The starting design is a nanobody that sits against a helix and neighbouring strands of a reverse transcriptase-like protein from Chloroflexota.

Target sequence: MSPEGRPIIRLLFDGGSRGNPGPGYGTYRVDFPEGNFFYDYLDFDRRMTSNEAEYQTLLTGLDTLLSLLQRTGKDPRDYKLEVLGDSALVLSQVSGAWKARNPRMRRLRDEVRERLSQFGEYELVQVPRSLSVRYLGH

Starting nanobody: QVQLQESGGGLVQAGGSLRLSCAASGSIFSSDFLGWYRQAPGKQREFVAISISSIIDSAGSVKGRFTISRDNAKNTVYLQMNSLEPEDTAVYYCNVGRITRDYWGQGTQVTVSA

Structure prediction before any mutation:
């Protein structure tokens, strides 16, 4: 927790596909300031590119986190969310550092931005692939 | 289509323990929120305990005393209630939550006498 700021929630995501495009999958983990966490493995049951799978994994993690906060009577505006991933494309498109020219990618970016805007503060952090493998287990 | 049926409520003396059970008819997925809520007379329903994936959390008033768990083989969710106090008296409801909808049981009464 920052000294004068909001308590920090961290969301780490990694998505992929078997083939590109191919069946999509992903893993995400959410860590709370109190030290507890949750994670899930996702099978999207459809063909997608690896970049789509990254986006969908992040979006699913965000929706699950927001639903957990609501169900436990907590307000996302009271938190800073740190989003960590090894997808330069997803993080750069969401931050606005890269343009999302593909309409499908632009739609996913806008959906992610909408969820992020519900938090009091957020930060996007690119992390090495080795860290994603270590904490998500594939 | 998930239907939930709570059991295990009853009358217990302060300091005692109860285990509530919630039998589910239908599929419960790893992505589902599993929850317990309670409602005392004249009060709003309040959060008690929740589980999703590896997370377990509970309301401050019951933290350390109540524990949610599940038995996948029996398709059953549990609430272990220890060190019960008269203020825990309420109807307890089981919940299976999905992003788009929730499923609720009809509730089971827990009464804690001094």
């Amino acid at each position: 927790m920052s000294p004068e700021g909001r308590p920090i929630i961290r969301l780490l995501f990694d998505g992929g596909s078997r083939g590109n495009p191919g069946p999509g999958y992903g893993t995400y983990r959410v860590d709370f300031p109190e030290g507890n966490f949750f994670y899930d493995y996702l099978d999207f049951d459809r063909r997608m590119t690896s970049n789509e799978a990254e986006y969908q994994t992040l979006l699913t993690g965000l929706d699950t986190l927001l639903s957990l906060l609501q169900r436990t009577g907590k307000d996302p505006r009271d938190y800073k969310l740190e989003v960590l991933g090894d997808s330069a494309l997803v993080l750069s498109q969401v931050s606005g550092a890269w343009k999302a020219r593909n309409p499908r990618m632009r739609r996913l970016r806008d959906e992610v931005r909408e969820r992020l805007s519900q938090f009091g503060e957020y930060e996007l952090v690119q992390v090495p692939r080795s860290l994603s493998v270590r904490y998500l287990g594939h | 289509q998930v239907q939930l049926q709570e059991s295990g409520g009853g009358l217990v003396q302060a300091g005692g323990s109860l285990r509530l059970s919630c039998a589910a008819s239908g599929s419960i997925f790893s992505s589902d929120f599993l929850g317990w809520y309670r409602q005392a007379p004249g009060k709003q329903r309040e959060f008690v305990a929740i589980s999703i994936s590896s997370i377990i959390d509970s309301a401050g008033s019951v933290k350390g005393r109540f524990t949610i768990s599940r038995d996948n083989a029996k398709n059953t969710v549990y609430l272990q209630m220890n060190s019960l106090e008269p203020e825990d008296t309420a109807v307890y409801y089981c919940n299976v939550g999905r992003i788009t909808r929730d499923y609720w049981g009809q509730g089971t009464q827990v009464t804690v006498s001094a």

The structures and every gain or loss in binding are computed, and none has been checked by measurement. Residues are numbered sequentially along each chain, not by an antibody scheme.

On the helix, the binder's F33, F47 and I50 together cover target T64, S67, L68, R71 and T72. Binder D102 forms a salt bridge with target R71, whose backbone hydrogen-bonds to binder Y37 and R98. Along the strands, binder S53 and S54 bond to the backbone of target Y39 and F37, while binder I55 lies against target F32, F37 and F38. Binder D57 pairs with K74 in a target loop.

Each candidate carries substitutions in the binder and is compared with the baseline, the best design so far.

Grafting I50Y onto the starting design loosens its predicted grip. The CDR2 isoleucine rests on target L68, R71 and T72, whereas tyrosine gives no reliable pose. The larger ring may not fit against the helix.

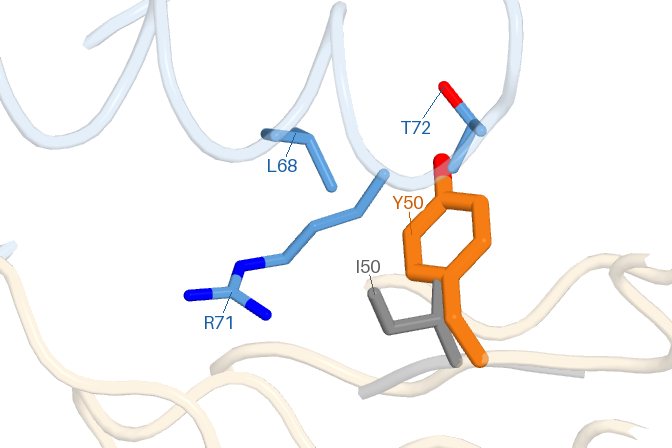
I50Y near target L68, R71 and T72, with the old side chain gray, the new one orange and target residues blue. Each close-up shows one of several predicted models, with close polar atoms joined by dashes; a bond that most other predictions lack is treated as absent in the text.

With S31K in place, predicted binding is stronger. The CDR1 serine only grazes target D40, but lysine is long enough to lie against it, and its positive charge plausibly suits this acidic spot. K31 joins the baseline.

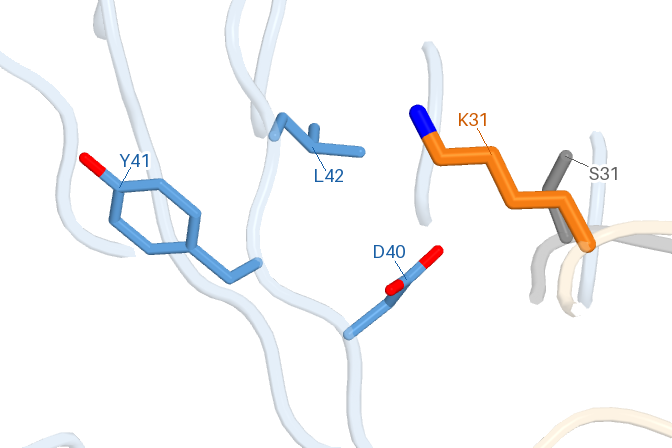
S31K beside target D40, Y41 and L42.

Together, I55N and D102S seem to make little difference to predicted binding. Where isoleucine touches target F32 and F38 in the baseline, asparagine touches F37 and F38 and bonds to the F37 backbone. In CDR3, serine replaces the salt bridge to target R71 with a hydrogen bond, and binder I99 and R101 gain contacts with the helix. Gains and losses may cancel, and neither substitution is kept.

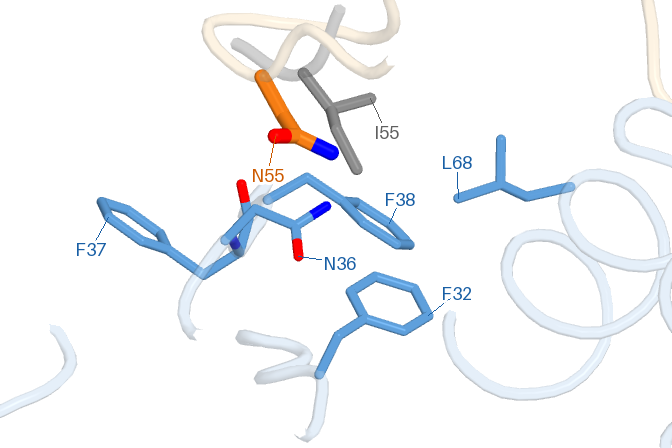
I55N among target F32, N36, F37, F38 and L68.

D102F yields a binder predicted to grip much less firmly. Aspartate pairs with target R71, while phenylalanine leaves no dependable pose. The ring offers neither a charge nor an ordinary hydrogen bond, and it may crowd the site.

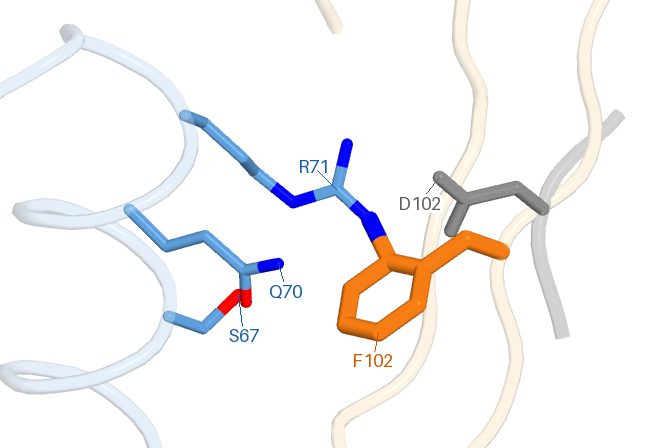
D102F near target S67, Q70 and R71.

Putting D102Q on the baseline greatly loosens the modelled grip. Again the salt bridge to target R71 gives way to an uncertain pose. Since neutral serine is tolerated alongside I55N, lost charge may be only part of the cause, and glutamine may also be too long.

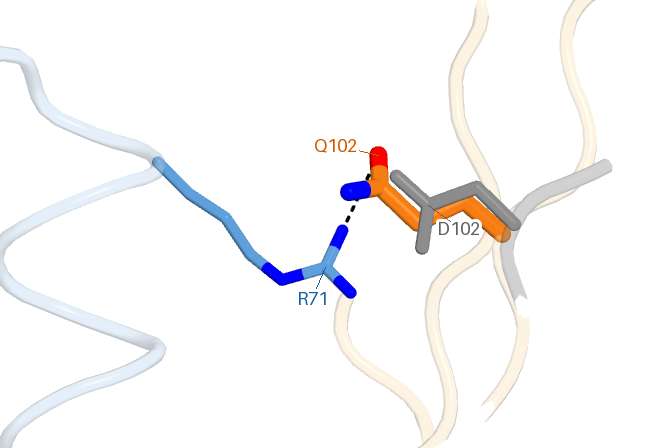
D102Q beside target R71.

With I55L, predicted binding is much stronger. Leucine keeps isoleucine's contacts with target F32 and F38 and adds N36, F37 and L68. The side chains are isomers, but leucine branches farther from the backbone, which probably helps it settle between the aromatic strand residues and the helix. L55 is carried forward.

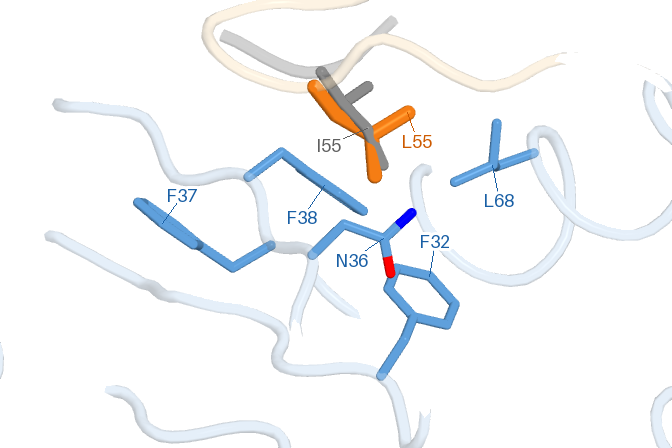
I55L among target F32, N36, F37, F38 and L68.

The combination of F33Y and I52T appears to hurt computed binding. In CDR1, tyrosine keeps target L68 and R71 but loses T64 and S67. In CDR2, threonine gives up isoleucine's contact with target F38. Nearby backbone bonds rearrange and binder L55 leaves target F32, although binder K31 gains a salt bridge to target D40. Poorer nonpolar packing is a likely cause, but the blame cannot be divided, and both are dropped.

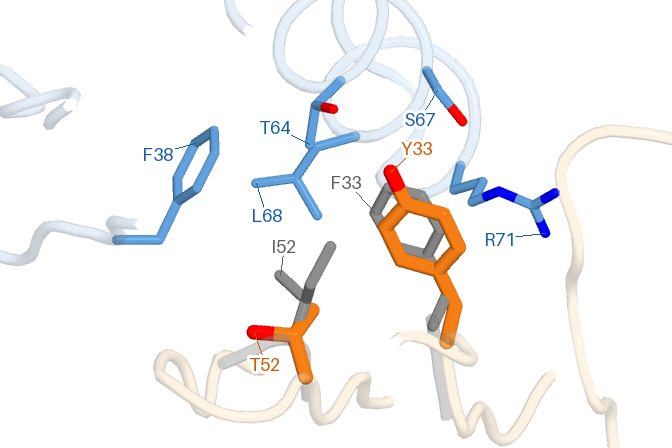
F33Y and I52T with target F38, T64, S67, L68 and R71.

F29L gives a binder expected to grip about as firmly as the baseline. Neither side chain at this CDR1 position touches the target consistently. Binder K31 gains a salt bridge to target D40 and a bond to the target Y41 backbone, with no clear net benefit, so F29 stays.

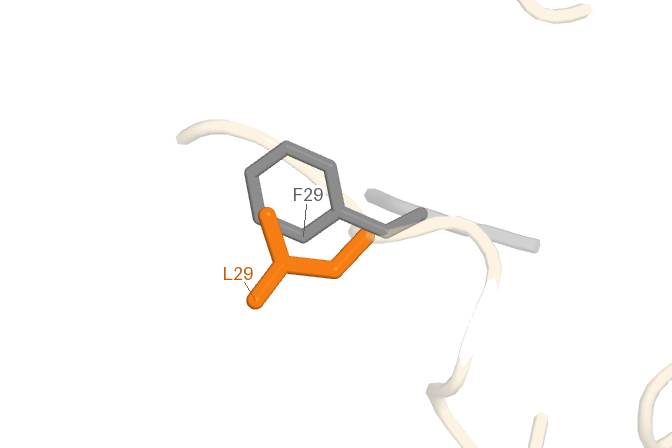
F29L, with no target residue close enough to draw.

Introducing F33P sharply loosens the predicted grip. Phenylalanine spans target T64, S67, L68 and R71, while proline reaches only R71. Binder I52 picks up target T64 and L68, but binder S54 and L55 lose contacts with the strands. Proline probably covers too little of the helix and may also distort the binder's backbone.

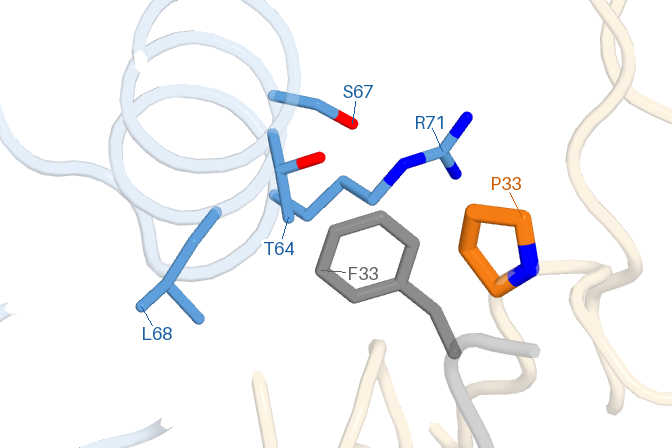
F33P facing target T64, S67, L68 and R71.

With L55I and G97Y together, modelled binding is far weaker. Leucine's broad packing and the CDR3 glycine's faint contact with target R71 give way to a complex with no trustworthy pose. L55I reverses an earlier gain, which likely explains some of the drop. Yet earlier designs with I55 do hold a pose, suggesting that tyrosine adds a problem of its own, perhaps crowding.

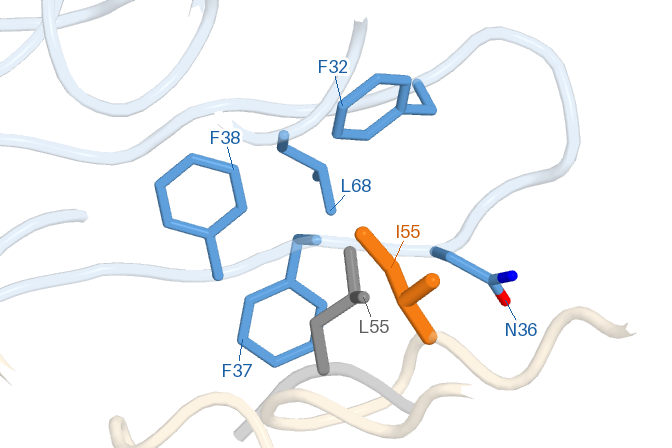
L55I among target F32, N36, F37, F38 and L68.

Pairing S53L with I99P seems to help predicted binding. Leucine trades serine's bond to the target Y39 backbone for packing against target F38 and D40. Position 99 in CDR3 makes no lasting contact before or after. Binder K31 gains its salt bridge to target D40 and its bond to the target Y41 backbone, while binder R98 loses its bond to target R71. The new packing could help, as could a loop stiffened by proline, but neither is tested alone. Both enter the baseline.

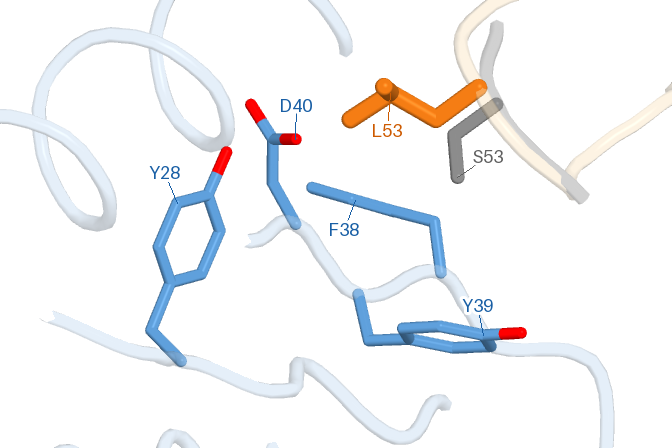
S53L near target Y28, F38, Y39 and D40.

I56A produces a binder with about the same predicted grip. The CDR2 isoleucine merely brushes target N36, and alanine makes no stable contact. Binder L55 loses target L68 and binder D57 loses target K74, so the contacts do not fully explain the even result. I56 remains.

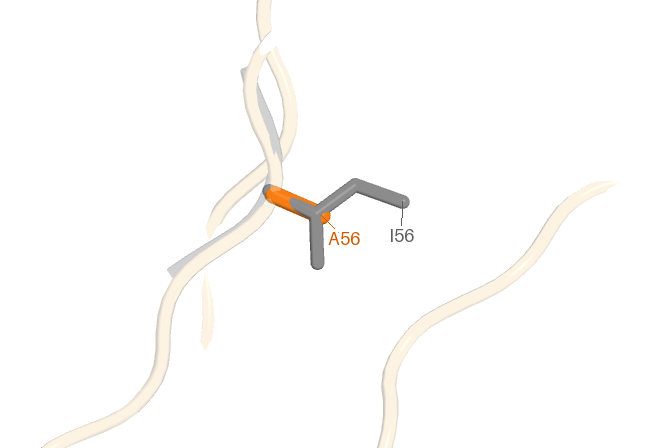
I56A, with no target residue near enough to show.

Grafting S54T onto the baseline leaves its computed grip essentially unchanged. Both residues bond to the target F37 backbone, and threonine also touches target Y39. The shared hydroxyl appears to matter more than the added methyl group, and S54 stays.

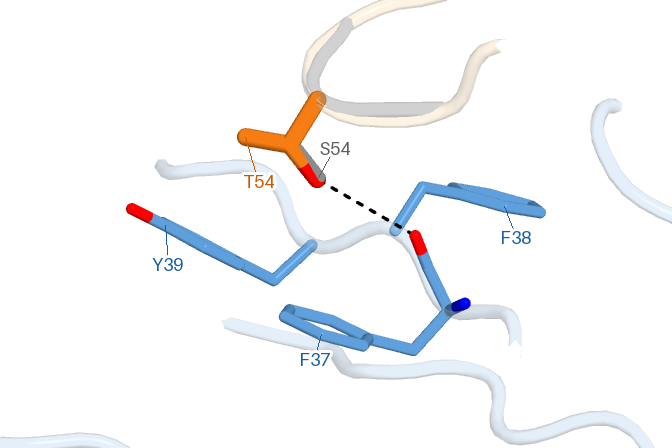
S54T beside target F37, F38 and Y39.

With F33H, predicted binding is much weaker. Histidine retains target L68 and R71 but loses phenylalanine's contacts with T64 and S67. Its smaller, more polar ring seems a poor cover for this face of the helix.

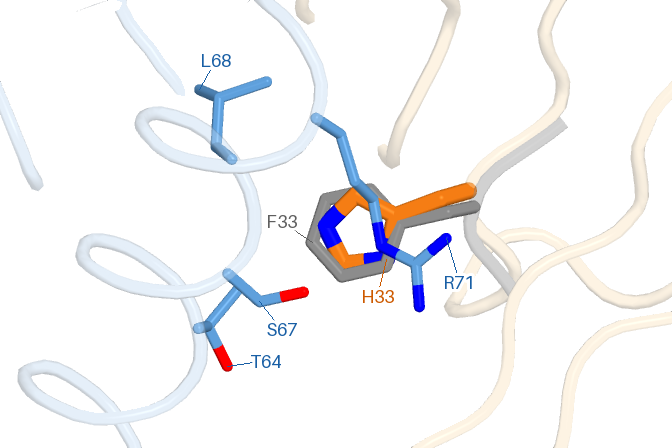
F33H facing target T64, S67, L68 and R71.

The F33L substitution is predicted to hurt badly. Leucine likewise keeps only target L68 and R71, and binder K31 loses its bond to the target Y41 backbone. Being nonpolar is apparently not enough here. Every replacement tried loses target T64 and S67, which points to phenylalanine's particular shape.

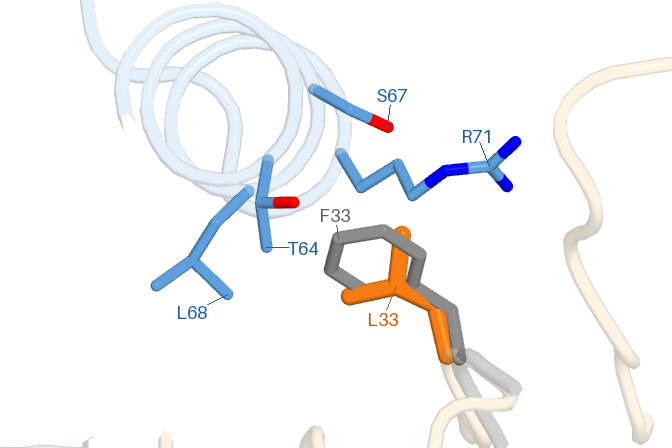
F33L against target T64, S67, L68 and R71.

K31Q with L53P yields a binder expected to grip far less firmly. Glutamine loses lysine's hold on target D40 and Y41, and proline loses leucine's packing on target F38 and D40. Binder S54 shifts its backbone bond from target F37 to Y39, and binder L55 leaves target F32 and F37. The strand contacts seem to suffer as a group, though the two effects cannot be separated. Neither substitution is kept.

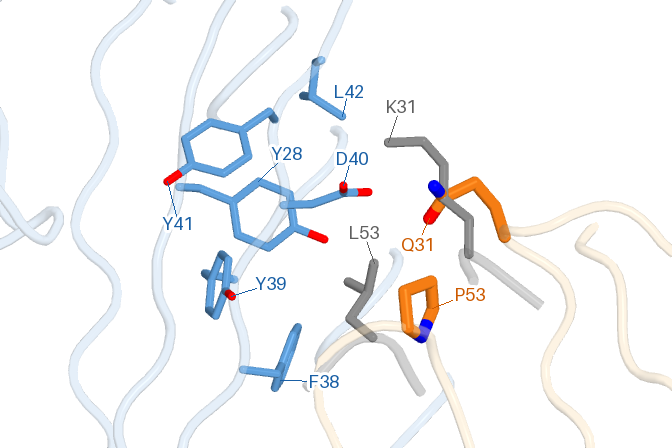
K31Q and L53P with target Y28, F38, Y39, D40, Y41 and L42.

The best design overall carries S31K, S53L, I55L and I99P. It is predicted to bind far better than the start, and its interface is modelled with confidence.

Final nanobody: QVQLQESGGGLVQAGGSLRLSCAASGSIFSKDFLGWYRQAPGKQREFVAISILSLIDSAGSVKGRFTISRDNAKNTVYLQMNSLEPEDTAVYYCNVGRPTRDYWGQGTQVTVSA

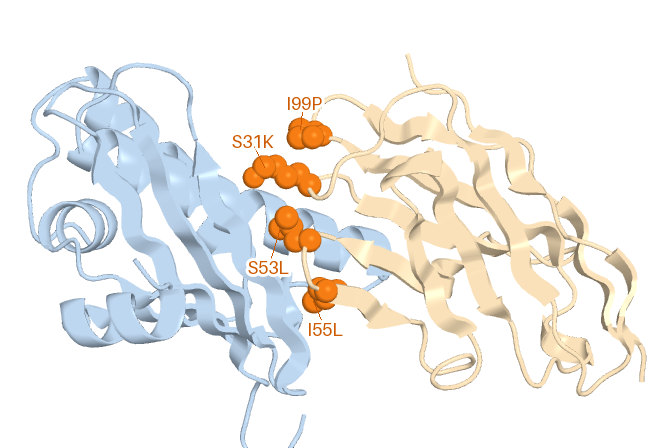
The final complex, with the target pale blue, the binder pale orange and the side chains that differ from the start as orange spheres.

On the target's helix, the predictions favor phenylalanine at binder position 33 and a compact nonpolar isoleucine at 50, with binder F47 resting on target T72. Around target R71, they favor a short polar side chain at 102, aspartate in the best design, accompanied by hydrogen bonds from binder Y37 and N95. Binder D57 supplies the opposite charge to target K74.

On the strands, they favor leucine at binder position 55 against the aromatic residues, a small hydroxyl side chain at 54 for the target F37 backbone, and lysine at 31 for target D40. Leucine at 53 also looks suitable, though its gain comes together with proline at 99. Binder positions 29 and 56 tolerate the smaller residues tried. The predictions argue against replacing binder F33, placing tyrosine at 50 or possibly 97, putting phenylalanine or glutamine at 102, or giving up K31 and L53 together.